# Nanobody designs against a VapC family toxin

The target is a bacterial VapC family toxin from a type II toxin-antitoxin system.

Target sequence: MEYLVDTNLLFDYYRGNQSAKNYFDMLKEGKVKFSISVITESEIWYGIKDDAELLYWLALIDQVECINVDSKIARKAGDIFKKYGHYMGKTKKNDYRFMGDAFIAATAHVCDLKLLTANIKHFKQLESRDIIDCEAYSPDD

Starting nanobody, numbered sequentially like the target: QVQLVESGGGLVQPGRSLRLSCAASGYLSNFPFVAWYRQAPGKQRELVASIIFGVIINYADSVKGRFTISRDNGKNTVYLQMNSLKPEDTAVYYCNVGGREYWGQGTQVTVSS

In silico complex, binder last:
Amino acid sequence: MEYLVDTNLLFDYYRGNQSAKNYFDMLKEGKVKFSISVITESEIWYGIKDDAELLYWLALIDQVECINVDSKIARKAGDIFKKYGHYMGKTKKNDYRFMGDAFIAATAHVCDLKLLTANIKHFKQLESRDIIDCEAYSPDD
Amino acid sequence: QVQLVESGGGLVQPGRSLRLSCAASGYLSNFPFVAWYRQAPGKQRELVASIIFGVIINYADSVKGRFTISRDNGKNTVYLQMNSLKPEDTAVYYCNVGGREYWGQGTQVTVSS
Repeated sequence: MEYLVDTNLLFDYYRGNQSAKNYFDMLKEGKVKFSISVITESEIWYGIKDDAELLYWLALIDQVECINVDSKIARKAGDIFKKYGHYMGKTKKNDYRFMGDAFIAATAHVCDLKLLTANIKHFKQLESRDIIDCEAYSPDD
Repeated sequence: QVQLVESGGGLVQPGRSLRLSCAASGYLSNFPFVAWYRQAPGKQRELVASIIFGVIINYADSVKGRFTISRDNGKNTVYLQMNSLKPEDTAVYYCNVGGREYWGQGTQVTVSS
């Protein structure tokens, strides 16, 4: 199984969440592969608070594939956000606060990856329209 | 929900050794990051040693070759073996898991003649 993983799974693993640990155990055993979007990588870097977190994230990112945003993904993200942005938290025409979720969904769609997320509700309408496949994990142990 | 209790600190002479222990009330195997930090008076808390994913070990340059971090998941304990202690190692030492999520109370290490 090839997953596109979100920032929350990576952070939940760091915090010792058992559900996240179970997915990373499968990664270590070679049963699954993880990819992240460059959007997710950017969110990680924004949130780094000290050198210990930096060391951890550098080590973690070496174990996953990072998927760049090319023109195909960018066009798809724009289309998704235009048509379905309100399911992702968009409240006004020029509200771009959740555009990152559209890029993540577009990456999952274009690369044929299953989105692994704690927040399935934001992506439910995209899954019901066969735009992406999603799998939920519990953010609480 | 994880409680950490450090022990093993004390007053020692330069060149001597101490072994710090950090007992956890939860499962250390759930945490991909465990670490020891220290804070000297008037200074910022600094990373001393860490274990990432159970296998990647890092040390501050000032302690390389003298300090050894280890963990025993069966005993839910993290250790810091401190050899060839110097006055500059004087600090409160803190155990940490889950980044900044769970900290112990600290144990004082004082190295002086």

The structures here are computed rather than measured, so every effect on binding is a prediction.

## Mutant 1: Ile56 to Phe

Per the model, binding after replacing the binder's Ile56 with Phe moves downward relative to the running best, which is the starting design. This CDR2 isoleucine only grazes the target's Ala59, and the mutant has no reliable pose to inspect. A bulky ring may fit poorly at this edge of the interface, or the loop may depend on isoleucine's branched shape. Ile56 stays.

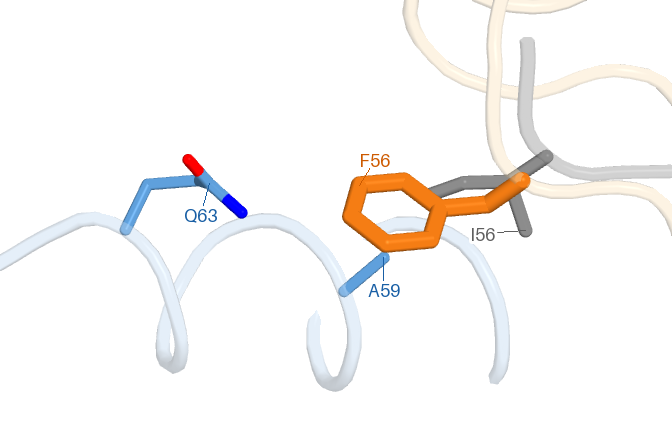
Binder Ile56 to Phe near target Ala59 and Gln63, with the old side chain in gray, the new one in orange and target residues in blue. These views use one predicted model apiece and draw its polar contacts as dashes; the text follows the consensus of the predictions, so the two can differ.

## Mutant 2: Ser29 to Ala and Phe33 to Arg

As a result of changing Ser29 to Ala and Phe33 to Arg, both in CDR1, predicted affinity decreases sharply. Ser29 only brushes the target's Lys21, whereas Phe33 rests against its Tyr14, Ala52 and Tyr56. The model cannot place the mutant with confidence. Putting a charge into that largely hydrophobic patch is the likelier cause, but the two replacements are not tested separately. Neither is kept.

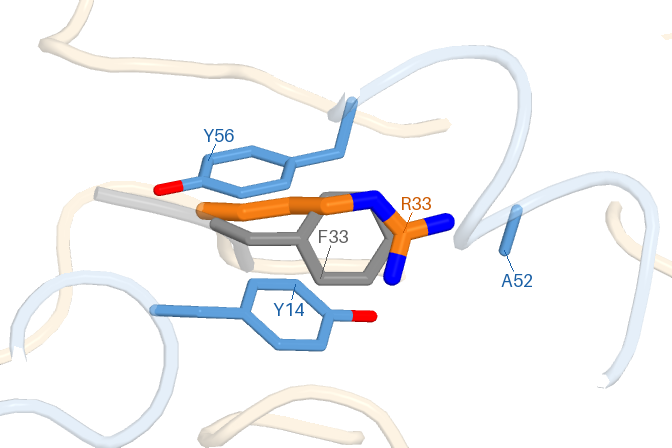
Binder Phe33 to Arg, with the mutant laid onto the earlier design's pose, beside target Tyr14, Ala52 and Tyr56.

## Mutant 3: Ser29 to Asp and Asn30 to Gly

The pairing of Ser29 to Asp with Asn30 to Gly is predicted to bind more tightly than the running best. In CDR1, Asn30 lies against the target's Gly16 and Lys21 and hydrogen-bonds to its Gln18. Gly30 gives that up, keeping only light contact with target Tyr13, Gly16 and Lys21. Asp29, like the serine before it, just reaches Lys21.

The contacts alone do not explain the gain. A negative charge near the lysine may help, and glycine may let the loop adopt an easier conformation, but neither can be credited separately. Both replacements carry forward.

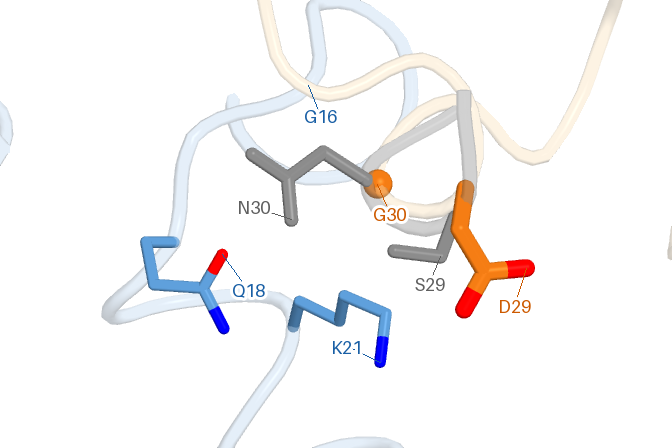
Binder Ser29 to Asp and Asn30 to Gly, with target Gly16, Gln18 and Lys21.

## Mutant 4: Arg100 to Ser

Per the model, binding after changing Arg100 to Ser in CDR3 moves upward. The arginine forms a salt bridge with the target's Asp50 in the starting design, but in the running best it lies against the target's Lys49, bringing two positive charges together. Ser100 makes no lasting contact here, while the binder's framework Tyr37 gains packing against target Ala52. Relief of charge repulsion is a plausible reason for the improvement. Ser100 joins the running best.

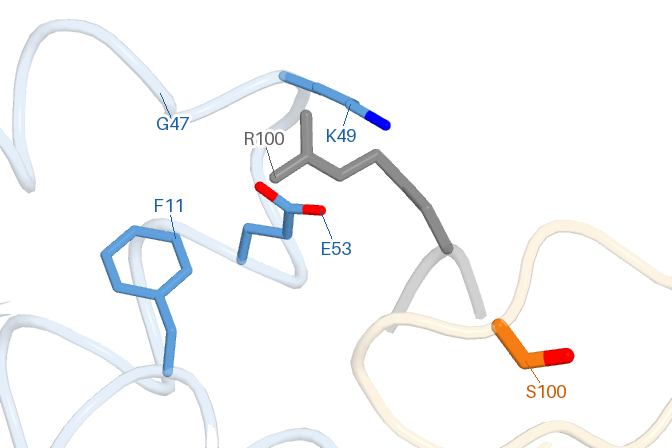
Binder Arg100 to Ser, with target Phe11, Gly47, Lys49 and Glu53.

## Mutant 5: Pro32 to Gln

As a result of replacing Pro32 with Gln, modeled affinity decreases steeply. This CDR1 proline nestles against the target's Tyr13, Tyr14 and Tyr56, and the mutant yields no trustworthy pose. Proline offers a compact ring that packs well on aromatic faces, and it also restrains the backbone. A flexible, polar glutamine probably supplies neither benefit, so Pro32 remains.

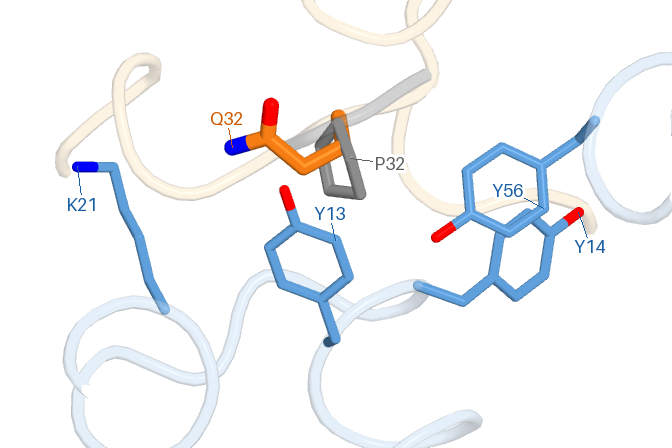
Binder Pro32 to Gln, with target Tyr13, Tyr14, Lys21 and Tyr56.

## Mutant 6: Phe31 to Leu

Phe31 to Leu, in CDR1, comes out of the model as probably looser than the running best. The phenylalanine covers the target's Arg15 and Gly16, whereas leucine loses Arg15 and only skims Gly16. A flat ring can lie over the backbone exposed at a glycine and along an arginine, which a shorter, branched side chain seems less able to do. Phe31 is retained.

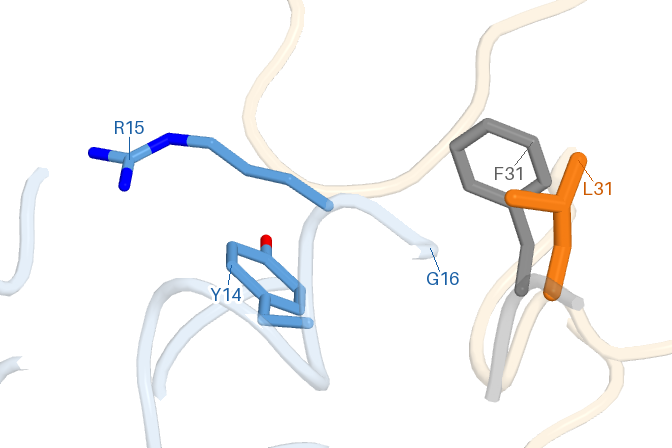
Binder Phe31 to Leu, with target Tyr14, Arg15 and Gly16.

## Mutant 7: Phe53 to Leu

Per the model, binding after changing Phe53 to Leu moves neither up nor down to any clear degree. The CDR2 phenylalanine spans the target's Tyr13, Tyr56, Ala59, Leu60 and Gln63. Leucine keeps the hydrophobic middle of that patch, Tyr56, Ala59 and Leu60, and lets go of the rest. The ring's extra reach apparently adds little. With no gain, the running best keeps Phe53.

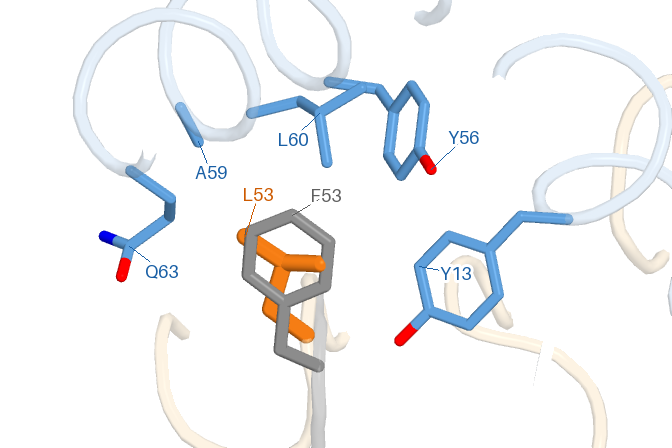
Binder Phe53 to Leu, with target Tyr13, Tyr56, Ala59, Leu60 and Gln63.

## Mutant 8: Gly99 to Asn

As a result of replacing Gly99 with Asn, computed affinity decreases. The CDR3 glycine is in slight contact with the target's Tyr14, and asparagine makes no persistent contact at all. An amide is costly to strip of water unless it finds a hydrogen-bond partner, and this one appears to find none on the target. The replacement is dropped.

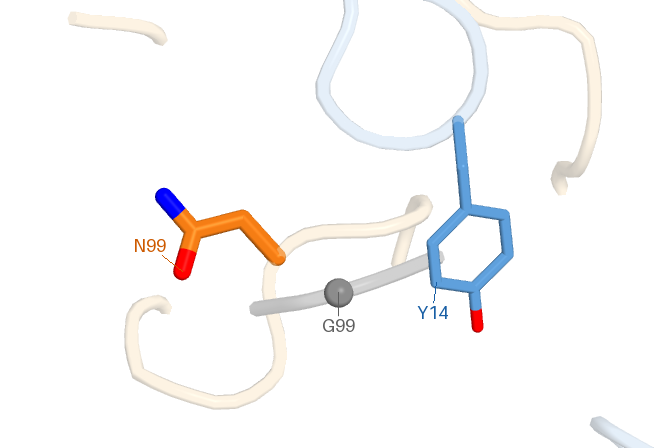
Binder Gly99 to Asn, with target Tyr14.

## Mutant 9: Gly98 to Tyr

Gly98 to Tyr is predicted to be much looser than the running best. This glycine, near the start of CDR3, brushes the target's Tyr14 and Arg15. With tyrosine there, the model settles on no dependable pose. There may be no room for a large ring, or the loop may need a backbone conformation that glycine adopts most easily. Gly98 stays.

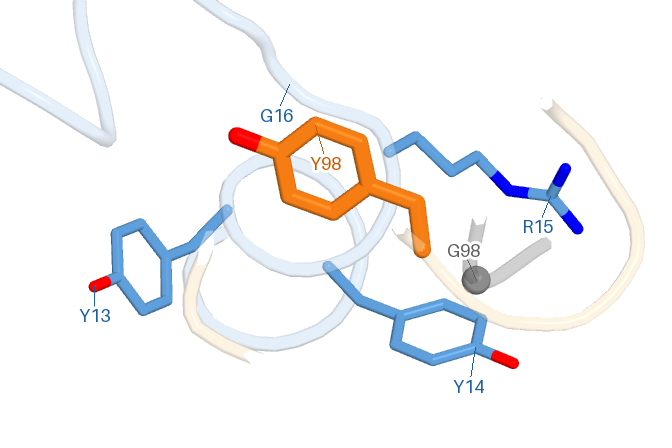
Binder Gly98 to Tyr, with target Tyr13, Tyr14, Arg15 and Gly16.

## Mutant 10: Gly99 to Leu

Per the model, binding after changing Gly99 to Leu moves upward relative to the running best. Where glycine only grazes the target's Tyr14, leucine packs against Tyr14, Glu53 and Tyr56. Nearby, the binder's Glu101 now lies against target Arg15 and forms a salt bridge with it. In exchange, binder Phe33 loses its packing with target Tyr14, and binder Tyr37 loses target Ala52.

Leucine seems to fill a space between the tyrosines that glycine leaves empty. Asparagine is similar in size but does not help, which suggests that the space wants a nonpolar group. Leu99 carries forward.

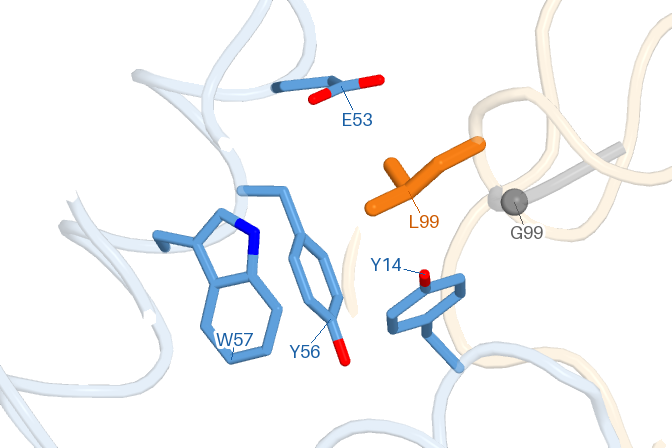
Binder Gly99 to Leu, with target Tyr14, Glu53, Tyr56 and Trp57.

## Mutant 11: Phe31 to Tyr

As a result of replacing Phe31 with Tyr, predicted affinity roughly holds. Tyrosine covers the target's Arg15 and Gly16 just as phenylalanine does, and its hydroxyl picks up no new partner on the target. Taken with the leucine result, this points to the aromatic ring as the useful feature at this CDR1 position. The running best keeps Phe31.

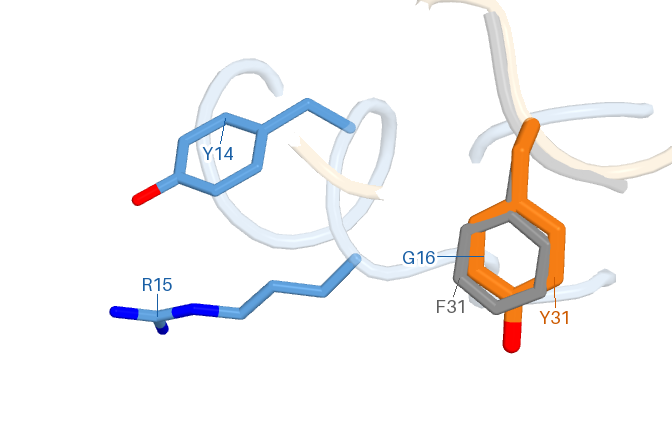
Binder Phe31 to Tyr, with target Tyr14, Arg15 and Gly16.

## Mutant 12: Leu99 to Phe

Leu99 to Phe is modeled as far looser than the running best. Phenylalanine packs against the same target residues as leucine, namely Tyr14, Glu53 and Tyr56, so the contacts do not account for the drop. The larger, rigid ring may fit the space only with strain. Reaching the same neighbors need not mean fitting them equally well. Leu99 is retained.

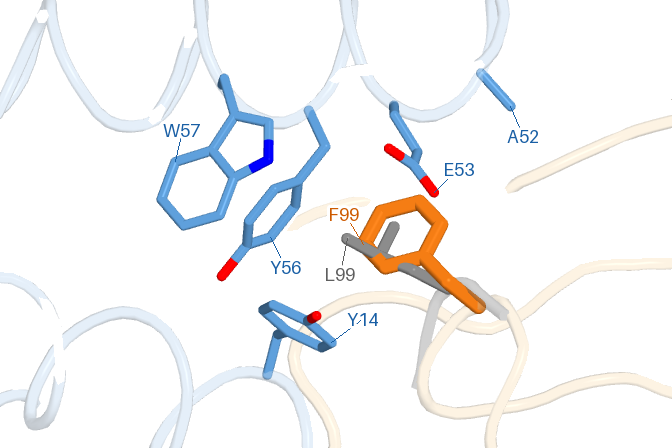
Binder Leu99 to Phe, with target Tyr14, Ala52, Glu53, Tyr56 and Trp57.

## Mutant 13: Leu99 to Ile

Per the model, binding after changing Leu99 to Ile moves steeply downward. Leucine's seat against the target's Tyr14, Glu53 and Tyr56 gives way to an uncertain pose. Isoleucine matches leucine in size and is similarly hydrophobic, but it branches next to the backbone, where it may crowd the CDR3 loop. Together with the asparagine and phenylalanine mutants, this suggests that the site selects for shape as well as nonpolar character. Leu99 stays.

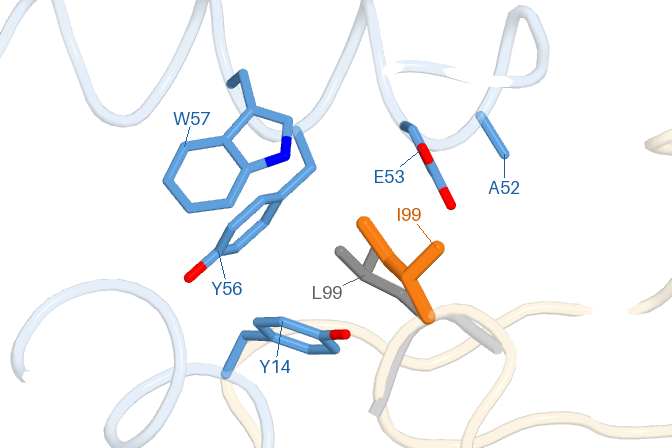
Binder Leu99 to Ile, with target Tyr14, Ala52, Glu53, Tyr56 and Trp57.

## Mutant 14: Phe53 to Gln

As a result of replacing Phe53 with Gln, modeled affinity holds about level. The ring's packing across the target's Tyr13, Tyr56, Ala59, Leu60 and Gln63 is exchanged for hydrogen bonds to Tyr13 and Gln63 and packing against Lys28. Elsewhere, the mutant loses a salt bridge between binder Asp29 and target Lys21 that the running best has by now acquired.

The gains and losses appear to balance. This patch has a hydrophobic center and a polar rim, which may be why phenylalanine, leucine and glutamine all fare alike. Phe53 remains in place.

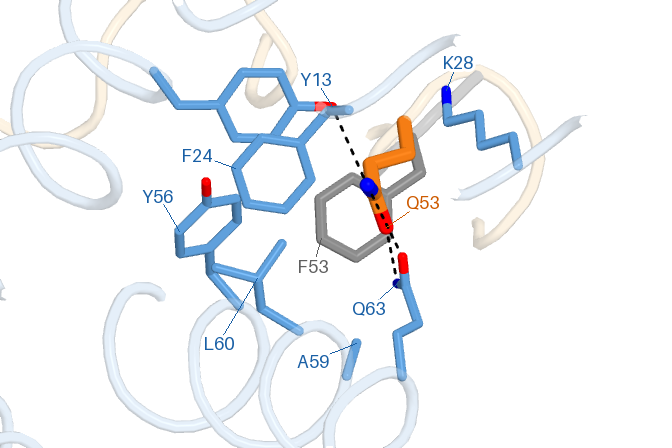
Binder Phe53 to Gln, with target Tyr13, Phe24, Lys28, Tyr56, Ala59, Leu60 and Gln63.

## Mutant 15: Gly98 to Pro

Gly98 to Pro is predicted to bind far more loosely than the running best. The glycine has only a glancing contact with the target's Tyr14, and the proline mutant cannot be positioned reliably. Proline is much smaller than tyrosine, but it severely restricts the backbone. That both fare so poorly suggests that CDR3 needs glycine's flexibility, its lack of a side chain, or both. Gly98 is kept.

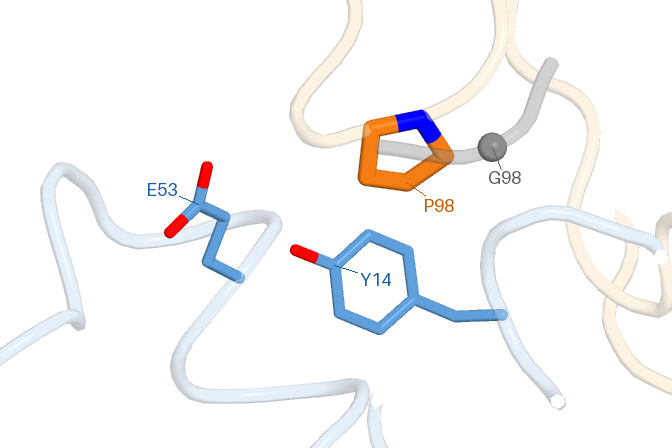
Binder Gly98 to Pro, with the mutant laid onto the earlier design's pose, beside target Tyr14 and Glu53.

## Mutant 16: Pro32 to Ile

Per the model, binding after changing Pro32 to Ile moves sharply downward. Proline sits among the target's Tyr13, Tyr14 and Tyr56, and isoleucine, like glutamine, leaves the model without a convincing pose. Since a nonpolar replacement also fares badly, polarity alone is unlikely to be the problem. Proline's ring shape or its hold on the CDR1 backbone probably matters, and it stays.

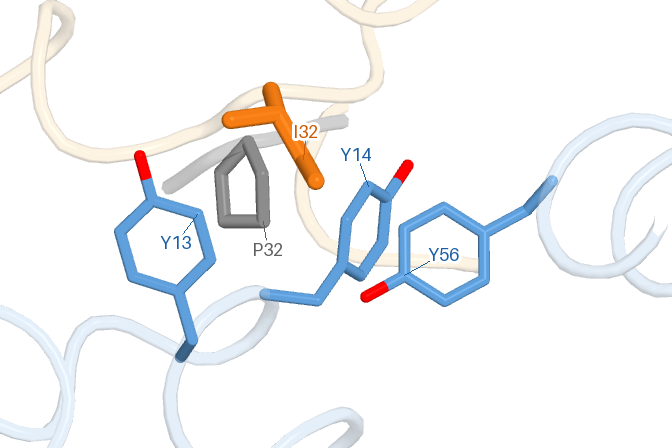
Binder Pro32 to Ile, with target Tyr13, Tyr14 and Tyr56.

## Mutant 17: Glu101 to Asp

As a result of replacing Glu101 with Asp, computed affinity decreases greatly. The CDR3 glutamate lies along the target's Arg15 and forms a salt bridge with it, while aspartate keeps no stable contact with the target. The charge is the same, but the side chain is one methylene shorter, which likely leaves the arginine out of reach. Glu101 is retained.

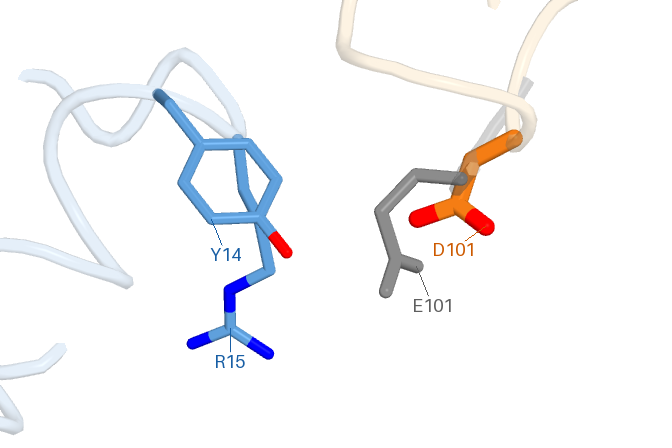
Binder Glu101 to Asp, with target Tyr14 and Arg15.

## Mutant 18: Ile56 to Pro

Changing the binder's Ile56 to Pro is predicted to leave it much looser than the running best. Isoleucine makes only marginal contact with the target's Ala59, and the mutant gives no credible pose. So small a contact hardly explains the loss. Proline removes a backbone hydrogen-bond donor and may distort CDR2. Since phenylalanine also does worse here, Ile56 may serve mainly to support the loop, and it is kept.

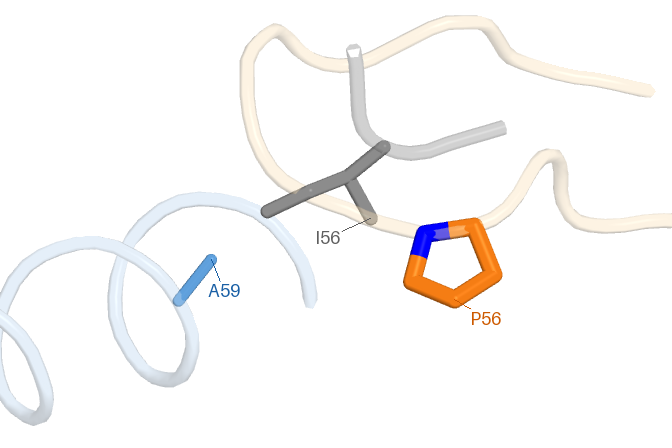
Binder Ile56 to Pro, with target Ala59.

## The resulting design

The best design overall is mutant 10, which carries Ser29 to Asp, Asn30 to Gly, Arg100 to Ser and Gly99 to Leu. It is predicted to bind far better than the starting nanobody, although confidence in its modeled interface is only moderate.

Final sequence: QVQLVESGGGLVQPGRSLRLSCAASGYLDGFPFVAWYRQAPGKQRELVASIIFGVIINYADSVKGRFTISRDNGKNTVYLQMNSLKPEDTAVYYCNVGLSEYWGQGTQVTVSS

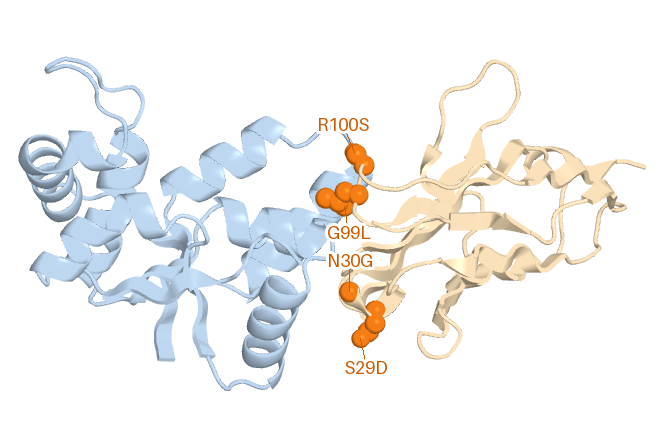
The whole final complex, with the target in pale blue, the binder in pale orange and the side chains that differ from the start as orange spheres.

## What this target wants from a binder

The predictions favor closely fitted, nonpolar packing around the target's Tyr13, Tyr14 and Tyr56. The binder's Pro32 and Leu99 meet this surface, and no replacement tried matches either one. Binder Phe33 packs on target Ala52 and Tyr56 and is best left aromatic, though its replacement is tested only as part of a pair. Binder Leu47, Ile52 and Asn58 extend the interface over target Ala52, Leu55 and Tyr56, but are never varied.

Around that core, the models favor an aromatic ring, Phe or Tyr, at binder position 31 to cover target Arg15 and Gly16. They also favor glutamate at 101, long enough to pair with Arg15. A small, neutral serine suits position 100 and hydrogen-bonds to target Glu53 in the final model. Binder Asp29 pairs with target Lys21, but its benefit cannot be separated from that of Gly30. Binder position 53 is permissive, accepting Phe, Leu or Gln about equally.

The predictions argue against a positive charge near target Lys49, and against polar, aromatic or beta-branched side chains at binder position 99. They also favor leaving binder Gly98 and Ile56 alone: both make little contact with the target, yet every replacement tried at either position lowers predicted binding.